Mutating a minibinder against a Streptomyces barstar family protein

The target was a Streptomyces protein of the barstar family, possibly a single domain of it. The binding site included a nonpolar patch of strands and loops, with arginines nearby.

Target sequence: MPWVHVVPEQGALPVDLLLTGRTYVARLDGRQMCDTDAVFQQFYDGLRLPDYFGWNWNALHDCLGDLAWLPADQYVLIVEAADAALPDDPATRRQLFRTLLRAGRRWSSVKRPEGIDLSRLLVVMSCDAASVADVREQVRSCWEETVSSADSSAVSSPVSSAVSSTASP

Starting binder, 73 residues: GISEKEYSQVLLALIVPPGEELEKKLKKLFEKNGGEPIYDHNNPEYMKIVIDYIEKNKSPELAKAVKEMYESQ

Predicted structure:
Amino acid sequence: MPWVHVVPEQGALPVDLLLTGRTYVARLDGRQMCDTDAVFQQFYDGLRLPDYFGWNWNALHDCLGDLAWLPADQYVLIVEAADAALPDDPATRRQLFRTLLRAGRRWSSVKRPEGIDLSRLLVVMSCDAASVADVREQVRSCWEETVSSADSSAVSSPVSSAVSSTASP
Amino acid sequence: GISEKEYSQVLLALIVPPGEELEKKLKKLFEKNGGEPIYDHNNPEYMKIVIDYIEKNKSPELAKAVKEMYESQ
Repeated sequence: MPWVHVVPEQGALPVDLLLTGRTYVARLDGRQMCDTDAVFQQFYDGLRLPDYFGWNWNALHDCLGDLAWLPADQYVLIVEAADAALPDDPATRRQLFRTLLRAGRRWSSVKRPEGIDLSRLLVVMSCDAASVADVREQVRSCWEETVSSADSSAVSSPVSSAVSSTASP
Repeated sequence: GISEKEYSQVLLALIVPPGEELEKKLKKLFEKNGGEPIYDHNNPEYMKIVIDYIEKNKSPELAKAVKEMYESQ
């Protein structure tokens, strides 16, 4: 998926994109993400989330798919030191990664002018060089869950606002 | 010259993440726009800062190529 990249902290970003116009850049610090509330605080500050933000994962997902209060042609979300995020809570770290992947996927389906390759949301996760392979595997695993769940939903979704038939949010 | 792809790659690399020197040079521009970290590649004031930065910190040839691509748009 071309909307999420995991790179070493000092590595080049190998991005094949046409960059035009206004780009909003948010920098979040994984070292500050010690628990769920701290994660939400990083997003709140970096993306200037609106006053109606509900401080939960569903609310974050909705905000990341909107960004109307930040009018720009594309958005770059940098999660610095992503390997340091939620060091004592790997399940919540997977929820963070899943939320970022879903957001990037949603933006990748937005209608674009012909010849524009950039998803309007680009996520860059930087980490210690020694951790890159591990973080990439975590992201890849979360992506496989997301794709598998979406395929099942598309085929067999009765409308249900609170429960997925694949038992995963 | 450079291609549109190379142009975009150079501009994107400067903002993911921006270096300390570039951030300092852009501070006044961001303040004019309410403090938002918006890198506006259609804004001539922004592009002048970026092109001067490339000339000083990367190469005069790259700065010239970026300027020519910007002016061709």

The binder's first helix lay against target L13, V15, L17 and L19, while its loop from E36 to H41 ran alongside the target strand holding T23, Y24 and V25. Every structure and binding effect described here was predicted by computer, not measured. Each trial mutated the best design so far and was compared with it.

Trial 1 made E4Y in the first helix, and the predicted effect was negative. The glutamate had only grazed target L18, whereas the tyrosine touched L18 and T20 and hydrogen bonded to the L19 backbone. Elsewhere, however, binder L12 and I15 lost contacts, and binder E23 lost its salt bridge to target R27. These losses may have outweighed the gains.

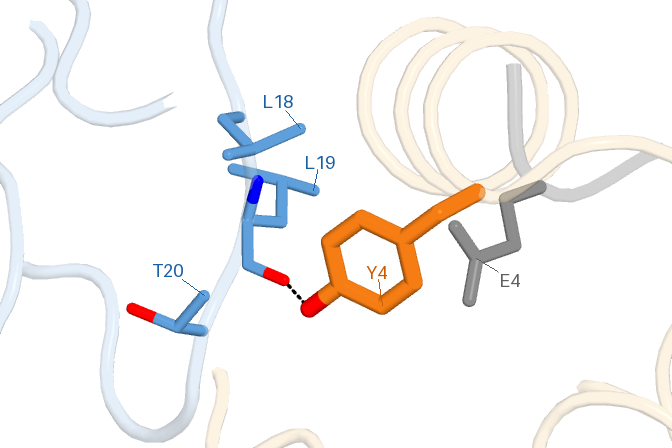
E4Y beside target L18, L19 and T20, with the old side chain gray, the new one orange and target residues blue. Here and below, any dashes link polar atoms that lie close in one sampled model; some don't hold up in repeat predictions, and the text doesn't count them.

In trial 2, L12E in the same helix was predicted to be very damaging. The leucine had nestled among target L13, V15, L17 and L19, and with glutamate the model could not place the binder reliably. Burying a charge among nonpolar groups strips away its water without compensation, which probably explains the result.

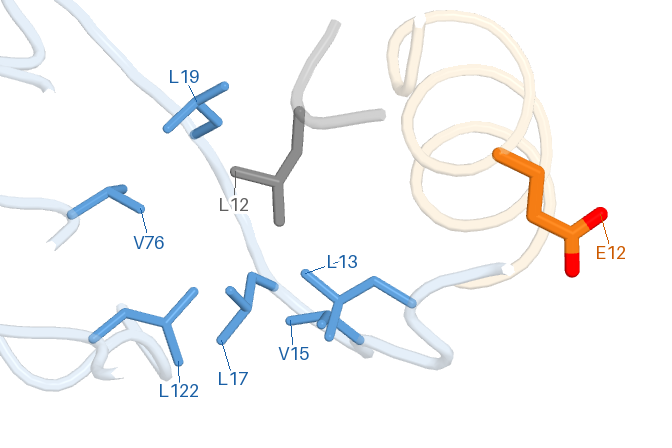
L12E, laid onto the earlier design's pose, with target L13, V15, L17, L19, V76 and L122.

Trial 3 introduced I15Q, one helical turn along, and left the binder much less likely to bind, by the model. Isoleucine had rested against target T23 and V25, but the variant had no dependable placement. A polar amide was presumably a poor cover for that surface.

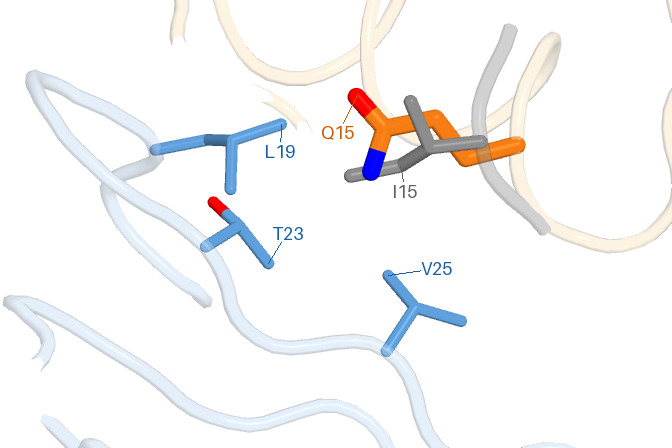
I15Q with target L19, T23 and V25.

Trial 4 combined E4M, S8K, I15V and I38D, with a strongly negative predicted effect. No trustworthy complex emerged. Binder S8 had hydrogen bonded to the backbone of target L19, I15 had covered target T23 and V25, and loop residue I38 had leaned on target R22, while E4 had contributed little contact. No single mutation could be blamed.

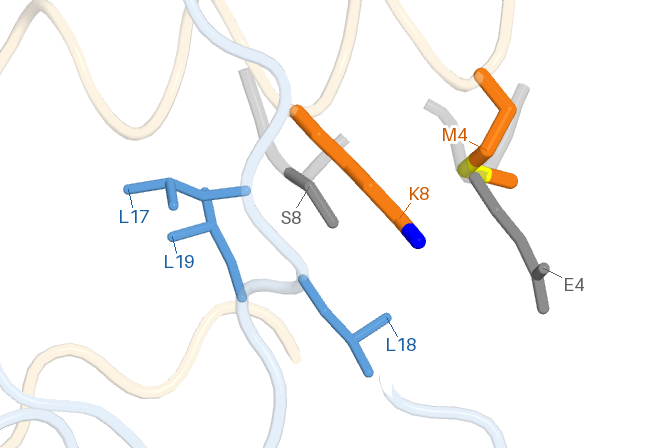
S8K and E4M with target L17, L18 and L19.

The loop mutation H41F, in trial 5, was predicted to be harmless but no help. Phenylalanine kept the contact with target L19 and the backbone pairing with G21, losing the histidine side chain's hydrogen bond to G21. That bond seemed dispensable, though new ones elsewhere may have compensated. The starting design remained the best design so far.

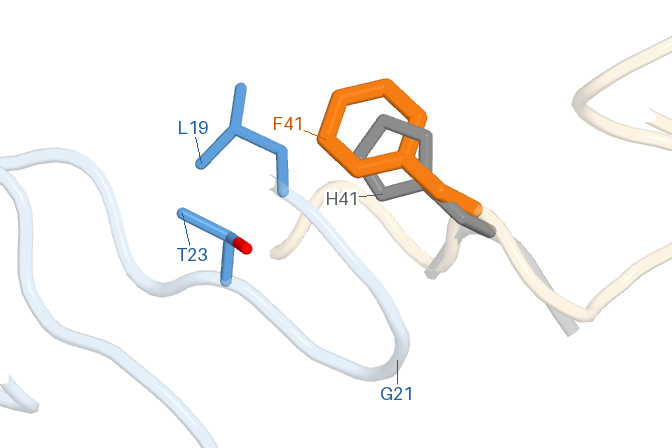
H41F with target L19, G21 and T23.

Trial 6 tested I15M, which was predicted to be harmful. Methionine still reached target T23 and V25, and its backbone bonded to R27, although binder E23 lost its salt bridge to that arginine. Given the glutamine result, this position may prefer a side chain that is both nonpolar and relatively rigid.

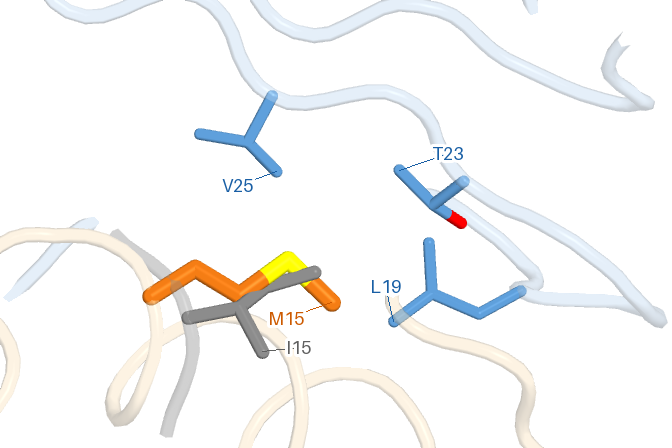
I15M with target L19, T23 and V25.

With E36N in the loop, trial 7 gave a design more likely to bind, by the model. Asparagine stayed against target Y24 and R48, replacing the salt bridge to R48 with a hydrogen bond, and the backbone of binder G34 also bonded to R48. A salt bridge exposed to water often contributes little, and this one appeared unnecessary. E36N was carried forward.

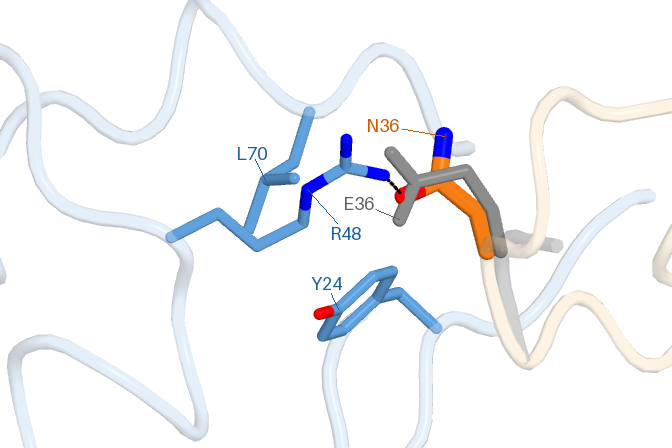
E36N with target Y24, R48 and L70.

In trial 8, the loop mutation Y39Q was predicted to be severely damaging. Tyrosine had paired its backbone with target T23 and laid its ring on V25. With glutamine, the model found no convincing arrangement. Glutamine can form the same backbone bond, so the missing ring was the likelier cause.

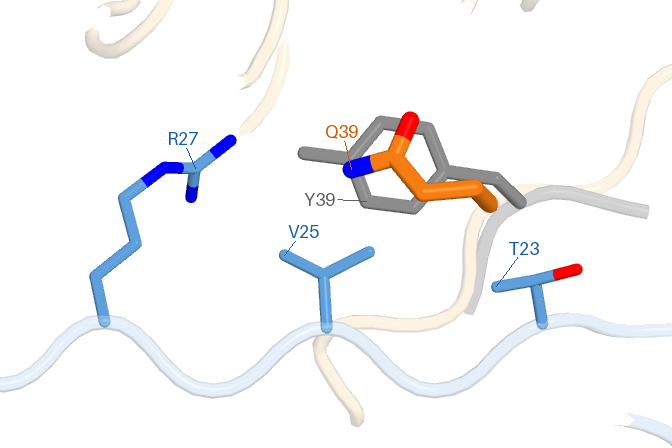
Y39Q with target T23, V25 and R27.

Trial 9 made P37Q, and its predicted effect was negative. The backbone hydrogen bond to target V25 survived, but the proline's contact with target Y24 disappeared. Proline also restricts the backbone, so it may have held the loop in shape for pairing.

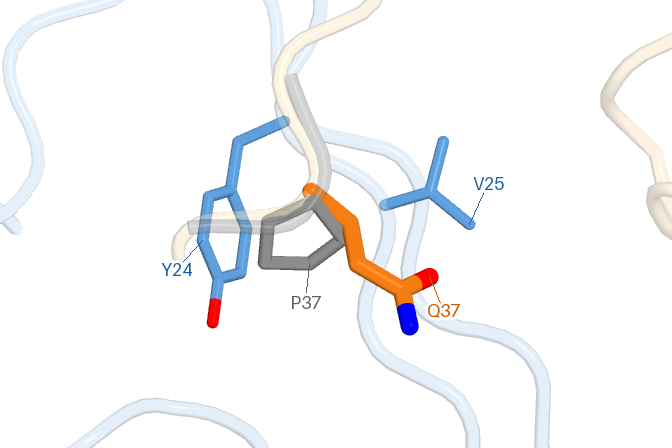
P37Q with target Y24 and V25.

Trial 10 joined N36V, I38T, Y39L and N42Q, a set predicted to be very harmful. Valine traded target R48 for L70 and P71, threonine added a contact with target T23, and glutamine reached target T20. Leucine kept the backbone pairing but no longer touched target V25, and binder L12, I15 and V16 each lost contacts. Losing the ring again was a plausible cause, though it was not isolated.

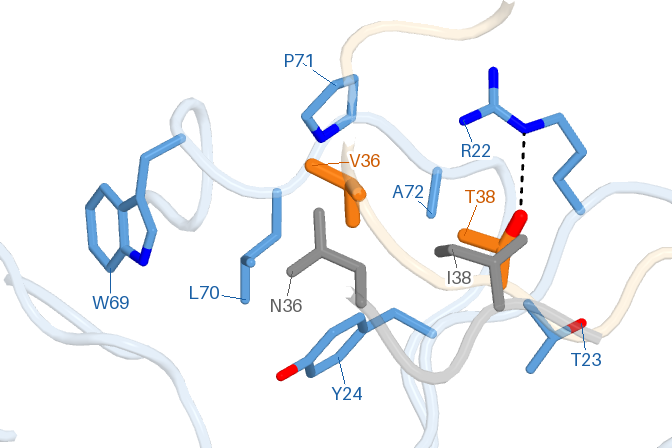
I38T and N36V with target R22, T23, Y24, W69, L70, P71 and A72.

N36L, in trial 11, was predicted to be advantageous. Leucine gave up the hydrogen bond to target R48 but lay against Y24, R48 and P71, and binder I38 also reached P71. An arginine has a hydrocarbon stem, so nonpolar contact may have suited this spot better than bonding to its charged tip. This became the best design so far.

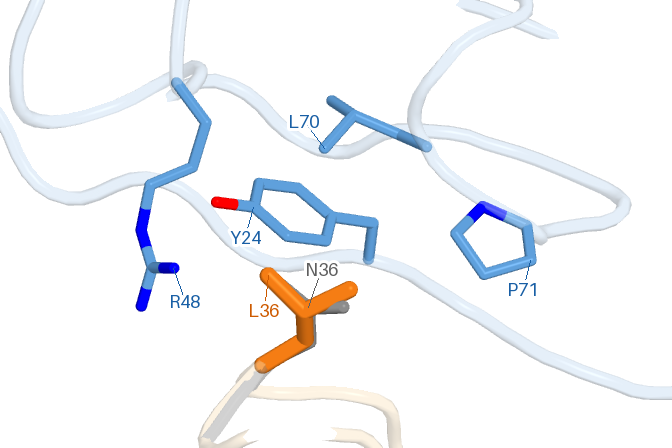
N36L with target Y24, R48, L70 and P71.

Trial 12 brought together V16I, P18W, G35D and I38M, and the binder became far less likely to bind, by the model. Isoleucine kept the valine's contacts with target L13, I78 and V124. Tryptophan touched target Q10 instead of R27, and aspartate, like glycine, only brushed target R48. Methionine gained target Y24 and A72, but both it and binder L36 lost P71. These shifts did not clearly explain so large a decline.

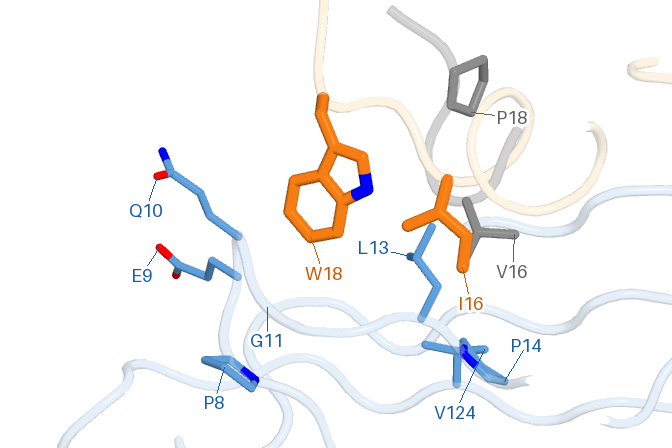
V16I and P18W with target P8, E9, Q10, G11, L13, P14 and V124.

For L36A, in trial 13, the predicted effect was negative. Alanine scarcely reached target Y24 and R48, and the contacts with P71 vanished, although binder G34 regained its bond to R48. This supported the idea that position 36 needed enough nonpolar bulk to span these residues. Leucine was retained.

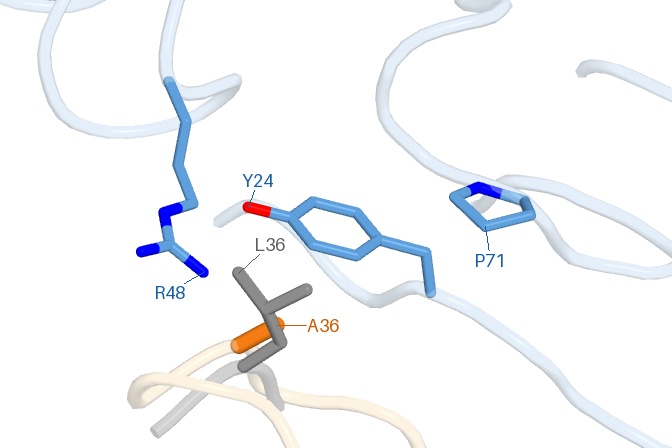
L36A with target Y24, R48 and P71.

Trial 14 combined S8N, P17R, G35E and Y39F, which together were predicted to be helpful. Asparagine hydrogen bonded to the backbone of target L17 as well as L19. In the loop after the first helix, proline had touched target R27, whereas arginine lay along Q10 and L13 and bonded to the backbone of P8, E9, G11 and A12. Arginine's hydrogen bond donors suit such exposed carbonyls. The glutamate bonded to target R48 through its own backbone, and phenylalanine preserved the tyrosine's contacts. Nearby, binder I15 shifted from target V25 to L19. No mutation could take sole credit, and all four were carried forward.

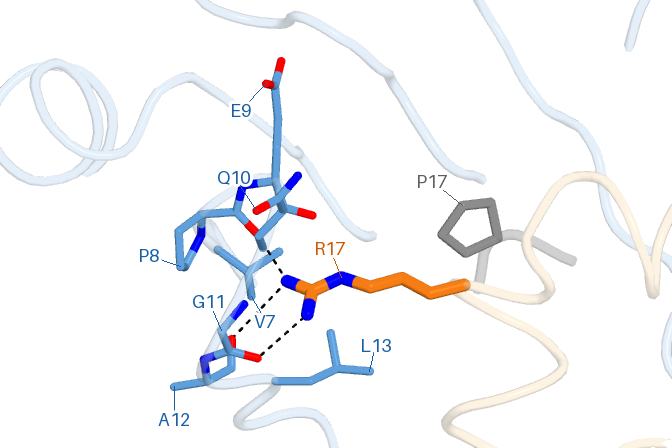
P17R with target V7, P8, E9, Q10, G11, A12 and L13.

Trial 15 made Q9E, L12D, V16E and I38L, with a sharply negative predicted effect. The model could not settle on a complex. Binder Q9 had been peripheral and I38 had touched target R22 and Y24, but L12 and V16 had covered the nonpolar patch, with V16 reaching target L13, I78 and V124. Placing acids there was the likeliest problem, consistent with L12E.

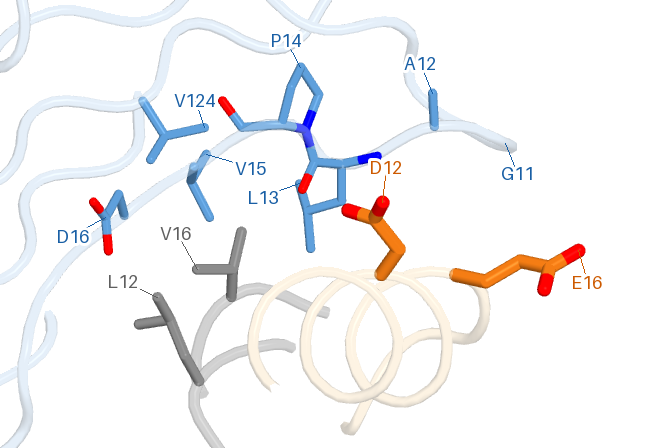
V16E and L12D, laid onto the earlier design's pose, with target G11, A12, L13, P14, V15, D16 and V124.

In trial 16, E23F in the second helix was predicted to be tolerated, with essentially no change. The salt bridge to target R27 disappeared, phenylalanine found no lasting partner, and binder V16 lost touch with target I78. The salt bridge therefore seemed to matter little. The mutation was not kept.

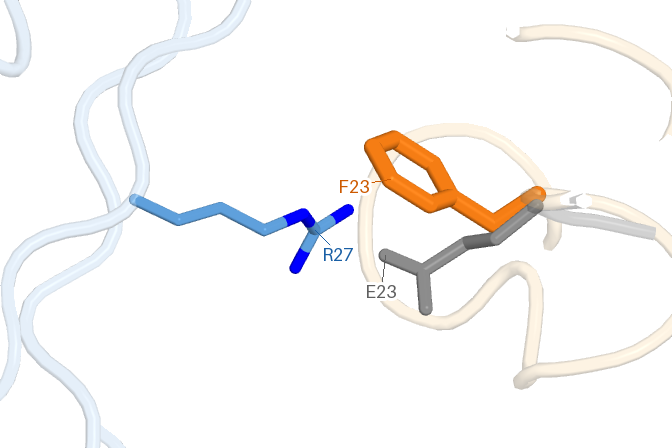
E23F with target R27.

The best design overall came from trial 14 and carried S8N, P17R, G35E, E36L and Y39F. By the model, it was far more likely to bind than the starting design, and its interface was predicted with confidence.

Final sequence: GISEKEYNQVLLALIVRPGEELEKKLKKLFEKNGELPIFDHNNPEYMKIVIDYIEKNKSPELAKAVKEMYESQ

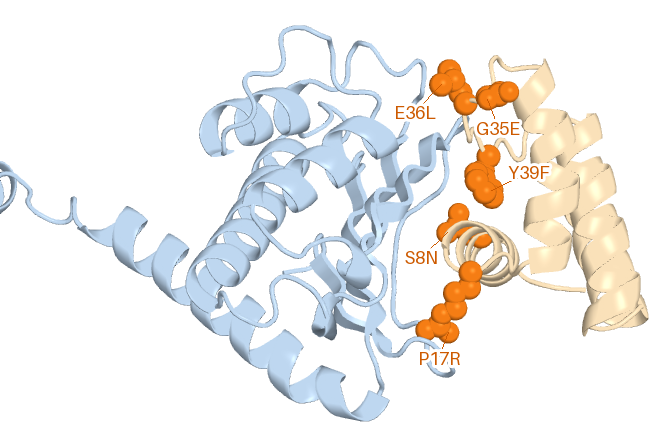
The final complex, with the target pale blue, the binder pale orange and side chains that differ from the start as orange spheres.

Against this target, the predictions favored a nonpolar helix face, with binder L12, I15 and V16 covering the patch around target L13, V15, L17, L19 and V124. They also favored a loop paired with the backbone of target T23 and V25, with leucine at binder position 36 spanning target Y24, R48 and P71, proline at 37, and an aromatic ring at 39. Binder N8 and R17 supplied hydrogen bonds to the target backbone, though their benefit was seen only within a group of mutations. Salt bridges to target R27 and R48 appeared dispensable. The predictions argued against acids in the nonpolar face, glutamine or methionine at 15, tyrosine at 4, alanine at 36, and losing the proline at 37 or the ring at 39.